Nanobody mutations against a CHC2-type zinc finger protein

The starting design was a 123-residue nanobody, modelled against a zinc finger CHC2-type domain-containing protein from Alphaproteobacteria, possibly a single domain of it. All structures and effects on binding were computed, not measured.

Target sequence: MRKKYSYKKDIFQKGRAILERNHSSILPRILPGGKVIGNEYVATNPNRADKHLGSFKFNLRTGKWCEFAEGIGGNDIISFYAYLSRKSQKEALLELLDIIGERI

Starting nanobody: QVQLVETGGGLVQAGGSLRLSCAASGSTSSILLMGWFRQAPGKEREFVATIFWSDGDAYYADSVKGRFTISRDNGKNMVYLQMHSLKPEDTAIYYCAAKLKTGGGFWPGWDYWGQGTQVTVSS

Backbone model:
């Protein structure tokens, strides 16, 4: 079995802690083509036709992010990936952990 | 169950300043984000600024960066948009919006919206 998650514990809190240490490696894999400007990963939103650079900003230190066409944002990479991939936060968490080869 | 009411709109000359206010009431303890949006006639609604309720970190659309400042007062449940160096292209109805913290579901949009306040910038 490749991964096993315990539903008896807060997997979001544990997963968030693991993922926080890996923002810089994850961001180019889930949203390629961005640039790092200061502490932020800046990229176009691939789900939009306008392809404007700066449509997403993700703060690599804090995990806070914003999508600038809709003004929506969140405070961790799980919510970011859920928004980007149009999946539930649980699905996003599990996929992110799988991307970095981690178990909780 | 959050209600949002914008005030402070009006007519102003280009180069002028205006301050919008948004009063939040109801179940405000679960707010994650507050934001300002605008919609000009015949155009799609456009993001202006977003603020994190907990610590005041903010993001701005490129078109307003350096001219507009979003701020909040948690004690009064207020969000403000201070606008400087206004241009005719800033003319729009300005809307306040709120995004709540959620318990693990997919929530792609803003949860609550105000009715809007008109800002008109004359040349």
């Amino acid at each position: 079995m490749r991964k096993k998650y315990s539903y008896k514990k807060d997997i979001f809190q544990k997963g968030r802690a693991i993922l926080e240490r890996n923002h810089s490696s994850i961001l180019p894999r889930i949203l390629p083509g961005g640039k790092v400007i200061g502490n932020e990963y800046v990229a176009t939103n691939p789900n939009r036709a306008d392809k404007h650079l700066g449509s997403f900003k993700f703060n690599l230190r804090t995990g806070k992010w914003c999508e600038f066409a809709e003004g929506i944002g969140g405070n961790d990479i799980i919510s970011f990936y859920a928004y980007l991939s149009r999946k539930s936060q649980k699905e996003a968490l599990l996929e992110l952990l799988d991307i970095i080869g981690e178990r909780i | 169950q959050v209600q949002l009411v914008e005030t402070g709109g009006g007519l102003v000359q280009a180069g002028g300043s205006l301050r919008l206010s948004c009063a939040a009431s109801g179940s405000t303890s679960s707010i994650l984000l507050m934001g300002w949006f605008r919609q000009a006639p015949g155009k799609e609604r456009e993001f202006v600024a977003t603020i994190f309720w907990s610590d005041g970190d903010a993001y701005y659309a490129d078109s307003v960066k350096g001219r507009f400042t979003i701020s909040r007062d948690n004690g009064k449940n207020m969000v403000y948009l201070q606008m400087h160096s206004l241009k005719p292209e800033d003319t729009a109805i300005y809307y306040c919006a709120a995004k709540l913290k959620t318990g693990g579901g997919f929530w792609p949009g803003w949860d609550y919206w105000g009715q809007g306040t008109q800002v008109t910038v004359s040349s």

Numbering runs sequentially along each chain, not by an antibody scheme. The binder lay across the target's strands from Lys64 to Gly74. In CDR2, Asp55 and Asp57 formed salt bridges with target Lys64, while Phe52 and Tyr59 packed alongside. Binder Leu33, Phe37, Phe47, Thr50, Lys99 and Trp110 covered target Phe68 and Glu70 to Gly73. Each trial was compared with the reference, the best design up to that point.

1. Leu32Ile + Phe52Ile + Gly104Leu. Phe52 had packed on target Lys64 and Gly74, while Leu32 grazed target Gly73 to Asn75 and Gly104 grazed target Gln89. The mutant was predicted to bind less strongly and had no reliable pose. Losing a flat ring against glycine may have mattered, but no mutation was isolated.

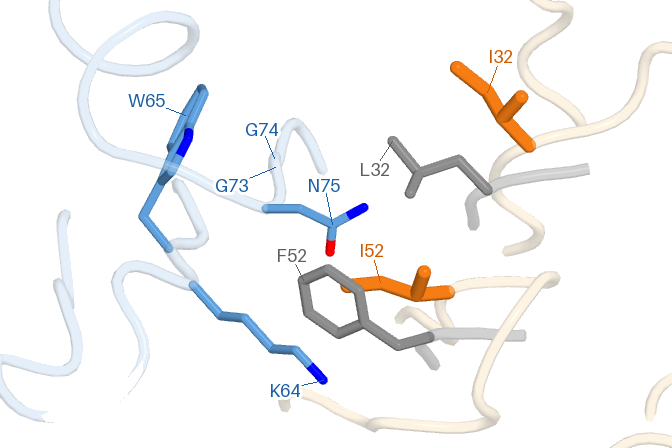
Phe52Ile and Leu32Ile near target Lys64 and Gly73 to Asn75, with old side chains gray, new ones orange and target residues blue. Each close-up shows one of several predicted models, with close polar atoms joined by dashes; the text follows the consensus of the predictions, so the two can differ.

2. Phe52Glu + Lys99Tyr + Phe106Ala. Phe52 had rested on target Lys64 and Gly74, Lys99 on target Ile72, and Phe106 lightly on target Ala82, Tyr83, Lys87 and Ser88. The reference was predicted to be by far the better binder. The mutant's placement was uncertain, and a nearby lysine evidently did not guarantee a benefit from adding an acid.

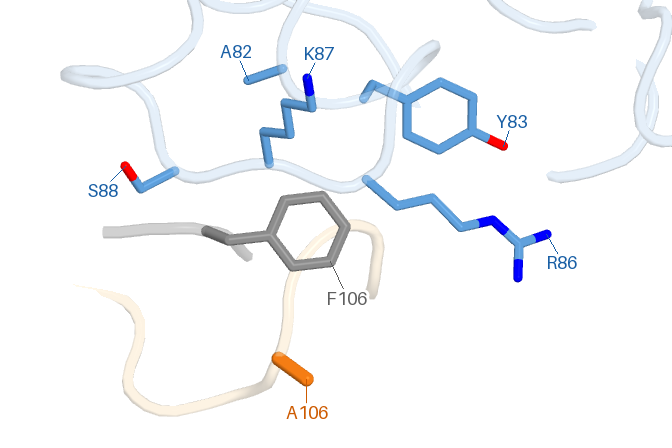
Phe106Ala, overlaid on the reference pose, near target Ala82, Tyr83 and Lys87.

3. Phe52Leu + Asp55Tyr + Asp57Gln. All three original residues had met target Lys64, by packing or salt bridge. The mutant was predicted to underperform the reference badly. No convincing complex emerged, plausibly because the lysine lost its charge partners and aromatic cover together.

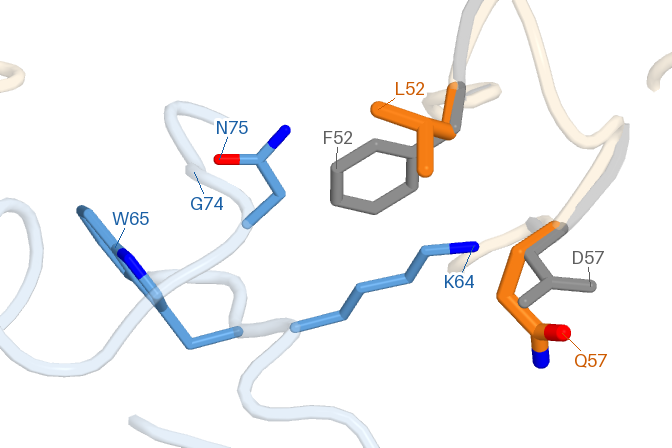
Phe52Leu and Asp57Gln, overlaid on the reference pose, near target Lys64 and Gly74.

4. Phe52Asn + Phe106Ile + Trp110Leu. Besides the contacts of Phe52 and Phe106, this involved Trp110, which had hydrogen-bonded to the target's Glu70 backbone and packed on its Gly71 and Ile72. Predicted binding deteriorated, and the pose was unresolved. Leucine lacks the indole NH, one possible cause among several.

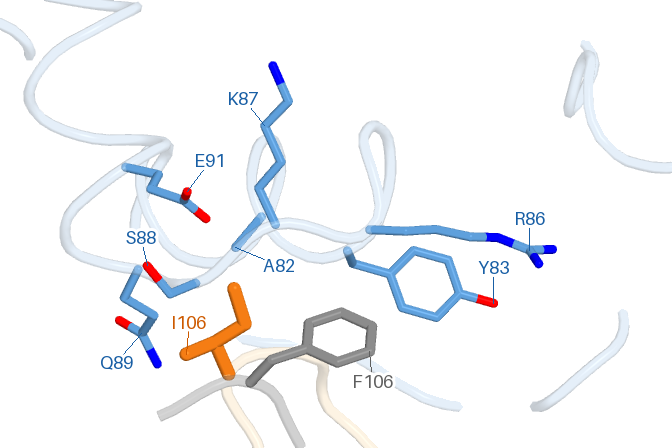
Phe106Ile, overlaid on the reference pose, near target Ala82, Tyr83 and Lys87.

5. Phe106Trp + Trp107Tyr. Phe106 had brushed the target around Tyr83, and Trp107 had no steady contact. Predicted affinity worsened. The model could not place the mutant confidently, and such sparse original contacts did not explain why.

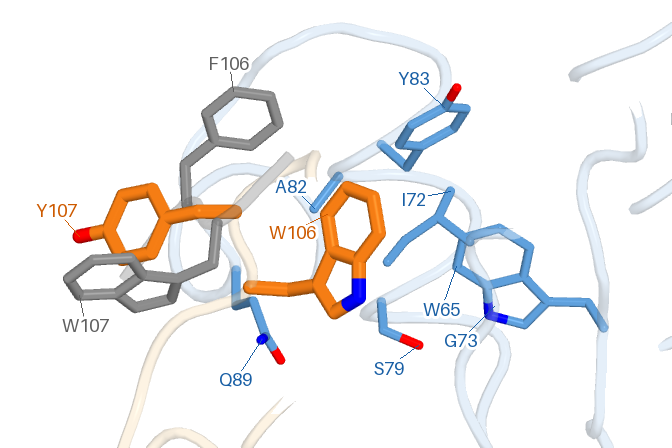
Phe106Trp and Trp107Tyr, overlaid on the reference pose, near target Trp65, Ala82 and Tyr83.

6. Leu32Ile + Asp55Asn + Gly104Lys. Asp55 had paired with target Lys64, while the other two only skimmed the surface. Recognition of the target was predicted to deteriorate, with no dependable pose. Removing an acid and adding a lysine may have suited this lysine-bearing surface poorly.

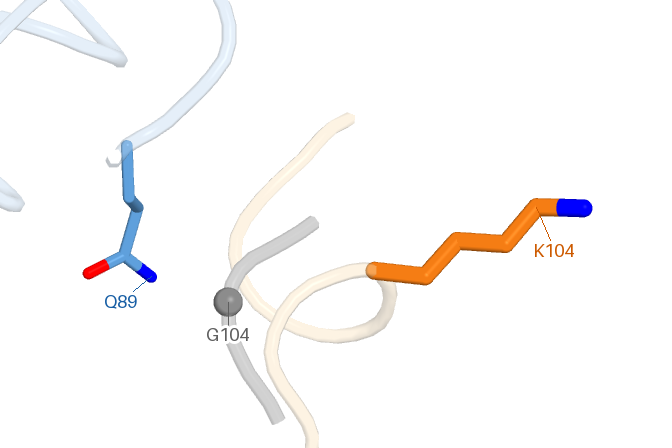
Gly104Lys, overlaid on the reference pose, near target Gln89.

7. Tyr59Pro + Phe106Ile. Tyr59 had packed on target Cys66 and Phe68, and Phe106 had lain loosely near target Tyr83. The mutant was predicted to bind more strongly and became the reference. Pro59 kept the same nonpolar partners, while Ile106 made no steady contact, so the contacts left the gain unexplained.

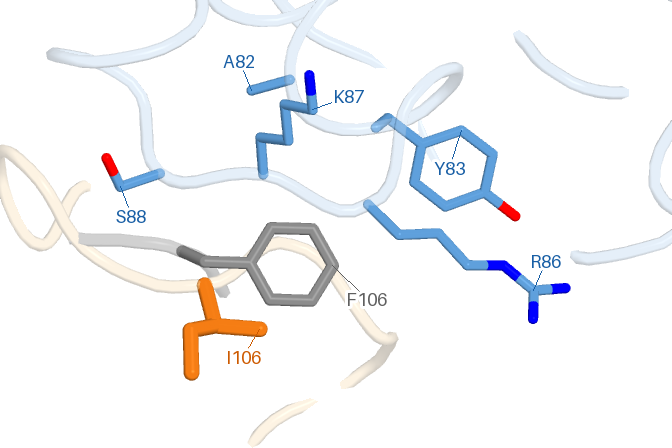
Phe106Ile near target Ala82, Tyr83 and Lys87.

8. Pro59Tyr + Thr102Val + Trp107Tyr. Pro59 had sat on target Cys66 and Phe68, Thr102 had grazed target Gln89, and Trp107 had packed on target Tyr83. The reference was predicted to remain much the better binder. The mutant had no settled pose. Tyr59 had been compatible with the starting pose, which cast some suspicion on the CDR3 changes.

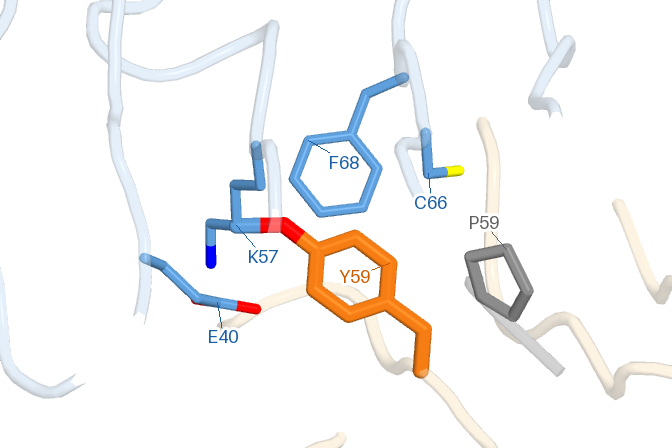
Pro59Tyr near target Glu40, Lys57, Cys66 and Phe68.

9. Thr50Leu + Pro59Tyr + Ile106Trp. Thr50 had hydrogen-bonded to the target's Gly71 backbone, Pro59 had covered target Cys66 and Phe68, and Ile106 had no regular partner. The mutant was predicted to outbind the reference and replaced it. Leu50 packed on target Cys66, and Trp106 brushed target Tyr83 and Gln89. Tyr59 now hydrogen-bonded to target Glu40 and the Lys64 backbone, and packed on target Lys57, Trp65, Cys66 and Phe68. Binder Phe37 shifted from target Glu70 to Gly71, and binder Phe47 gained target Cys66. Fuller packing around that cysteine may have helped, though no mutation could take sole credit.

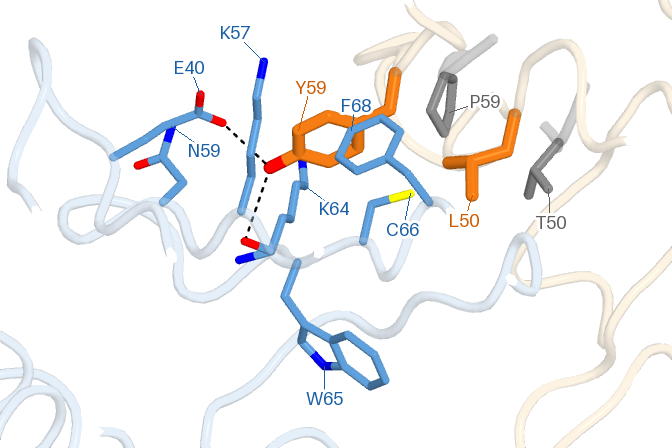
Pro59Tyr and Thr50Leu near target Glu40, Lys57, Trp65, Cys66 and Phe68.

10. Tyr59Asp. Tyr59 had joined target Glu40 to the patch around Cys66 and Phe68. Predicted binding deteriorated sharply, leaving no trustworthy pose. Aspartate probably failed to cover the nonpolar patch that both tyrosine and proline had occupied, and may have been repelled by Glu40.

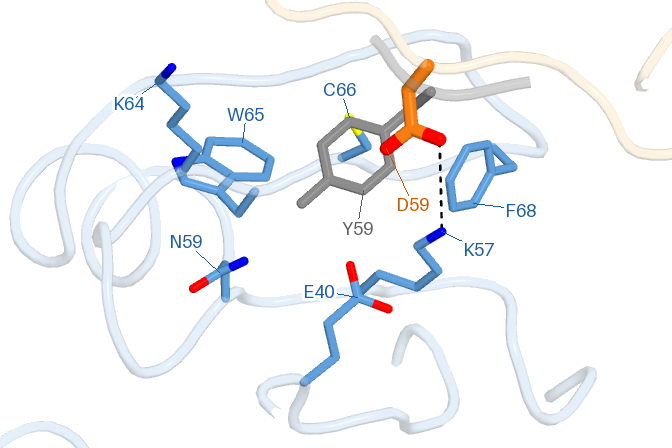
Tyr59Asp near target Glu40, Lys57, Cys66 and Phe68.

11. Leu50Thr + Phe52Asn. Leu50 had packed on target Cys66, and Phe52 on target Lys64, Gly74 and Asn75. Predicted affinity worsened greatly, and the docking was uncertain. Thr50 had served in earlier references, making loss of the ring the likelier cause, though this was not tested alone.

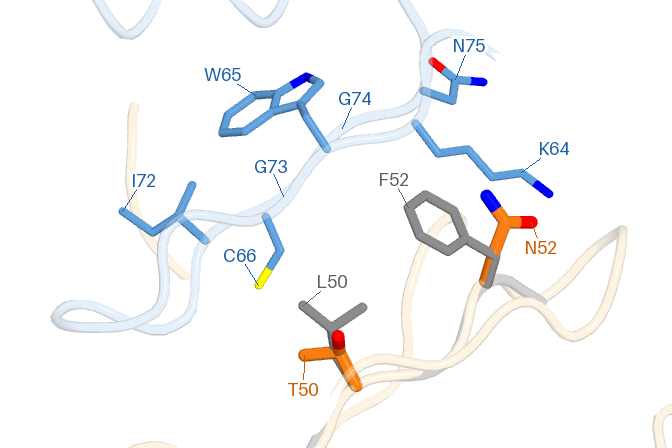
Phe52Asn and Leu50Thr, overlaid on the reference pose, near target Lys64, Cys66, Gly74 and Asn75.

12. Tyr59Leu + Gly109Arg. Tyr59 had supplied hydrogen bonds and broad packing, while Gly109 just reached target Ile72. Recognition was predicted to deteriorate severely, with no clear pose. Leucine could not reproduce the tyrosine's side-chain hydrogen bonding, but neither could proline, so crowding by arginine was also a candidate.

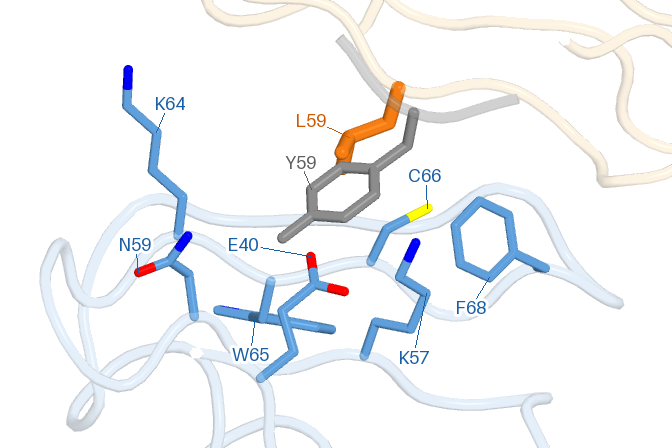
Tyr59Leu near target Glu40, Lys57, Cys66 and Phe68.

13. Leu33Val. Leu33 had packed on target Gly73. The mutant was predicted to bind far less strongly and could not be positioned reliably. Glycine offers no side chain to meet the binder halfway, so the shorter valine may have left a gap.

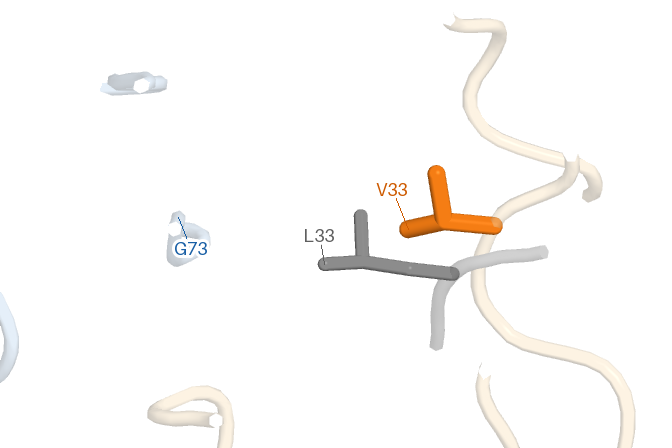
Leu33Val beside target Gly73.

14. Leu50Glu. Leu50 had rested against target Cys66. The reference was predicted to be the better binder by a wide margin. No credible pose remained, probably because this enclosed site accepted neutral threonine or leucine but could not accommodate a negative charge.

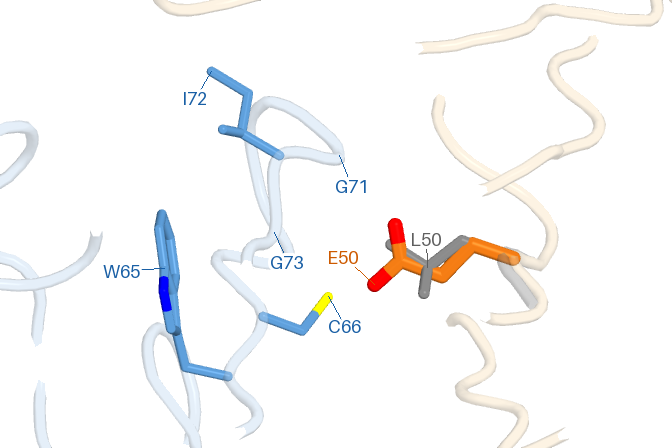
Leu50Glu, overlaid on the reference pose, near target Cys66 and Gly71.

15. Asp55Ser + Asp57Glu + Lys99His. Both aspartates had paired with target Lys64, and Lys99 had grazed target Gly73. The mutant was predicted to fall far short of the reference, and its pose was doubtful. Removing one acid and lengthening the other may have upset the salt bridges.

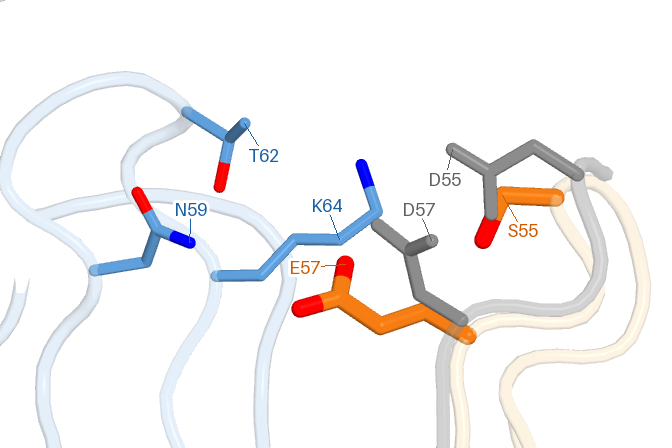
Asp57Glu and Asp55Ser near target Asn59, Thr62 and Lys64.

16. Phe52Arg + Asp57Glu. Both original residues had packed on target Lys64, with Asp57 also pairing with its charge. Predicted binding deteriorated markedly, and no firm pose emerged. Arginine may have repelled the lysine, although loss of the ring, shared by every mutation at position 52, was another explanation.

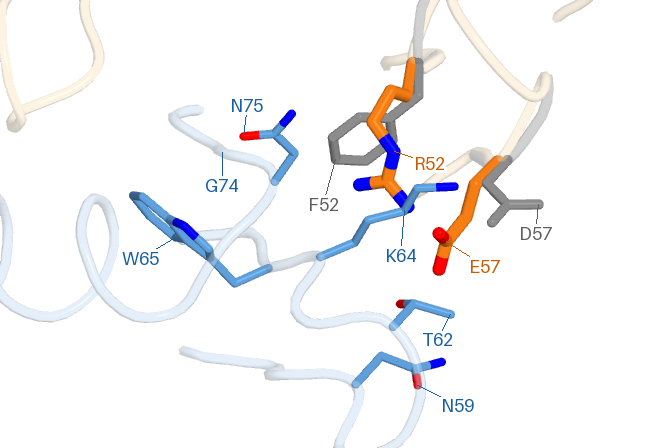
Phe52Arg and Asp57Glu, overlaid on the reference pose, near target Lys64, Gly74 and Asn75.

17. Leu50His. Leu50 had packed on target Cys66. Predicted affinity improved, and the mutant became the reference. His50 kept that contact and hydrogen-bonded to the target's Gly71 backbone, apparently combining leucine's packing with threonine's polar contact. Binder Trp110 moved its hydrogen bond from the target's Gly71 backbone to that of Glu70 and packed on target Ile72. Binder Phe37 also regained target Glu70.

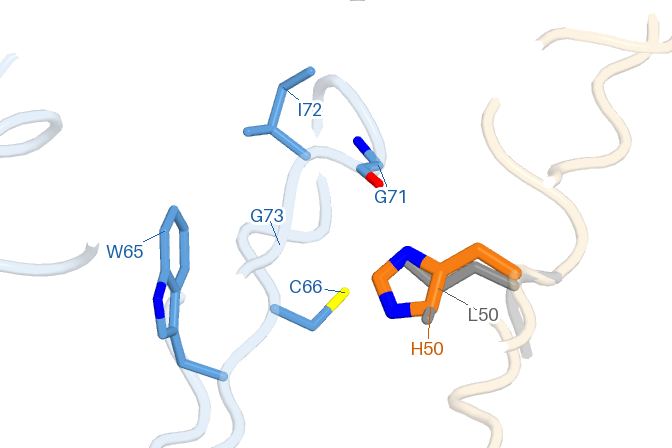
Leu50His near target Cys66, Gly71 and Ile72.

18. Thr102Val + Trp110Asn. The Thr102 backbone had hydrogen-bonded to target Gln89, and Trp110 had engaged target Glu70 to Ile72. Recognition was predicted to deteriorate steeply, without a well-defined pose. Valine could in principle keep a backbone bond, so the missing indole was the more plausible cause.

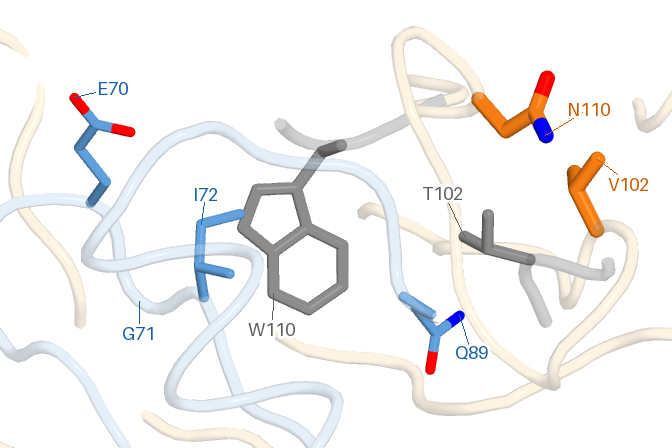
Trp110Asn and Thr102Val, overlaid on the reference pose, near target Glu70, Gly71, Ile72 and Gln89.

19. Asp57Gln + Trp107Tyr. Asp57 had formed a salt bridge with target Lys64, and Trp107 had packed on target Trp65 and Gly73. The mutant was predicted to bind much less strongly, and its orientation was unresolved. Either the lost charge or the smaller ring could have been responsible.

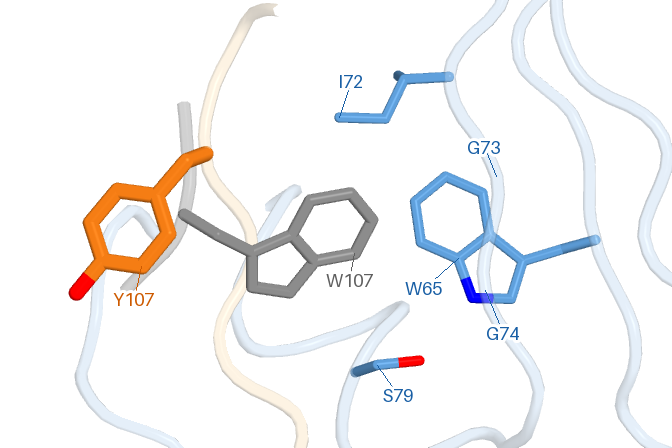
Trp107Tyr near target Trp65 and Gly73.

The best design was that of trial 17, which differed from the start by Thr50His + Phe106Trp. It had a confidently modelled interface and was predicted to bind far better than the start.

Final nanobody: QVQLVETGGGLVQAGGSLRLSCAASGSTSSILLMGWFRQAPGKEREFVAHIFWSDGDAYYADSVKGRFTISRDNGKNMVYLQMHSLKPEDTAIYYCAAKLKTGGGWWPGWDYWGQGTQVTVSS

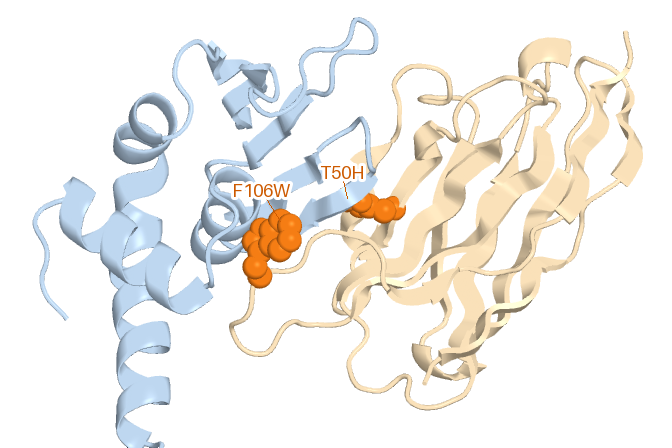
The final complex, with the target pale blue, the binder pale orange and side chains that differ from the start as orange spheres.

The predictions favored a binder that covered the target's glycine-rich strand closely and hydrogen-bonded to its backbone. Single mutations gave the clearest evidence. Position 50 did best with histidine, packing on target Cys66 while bonding to Gly71. Position 33 favored leucine over valine against target Gly73. Position 59 favored a ring over target Cys66 and Phe68, with tyrosine also reaching Glu40 in the final design.

Combined mutations suggested keeping Phe52, Asp55 and Asp57 around target Lys64, Trp110 on target Glu70 to Ile72, and Trp107 on target Trp65 and Gly73. Binder Trp106 ended against target Arg86 and Lys87, though its own contribution was never isolated, and framework Phe37 and Phe47 added packing that went untested. The predictions argued against acids at positions 50 and 59, a shorter side chain at 33 and, less directly, losing the aspartates at 55 and 57 or the large aromatics at 52, 107 and 110.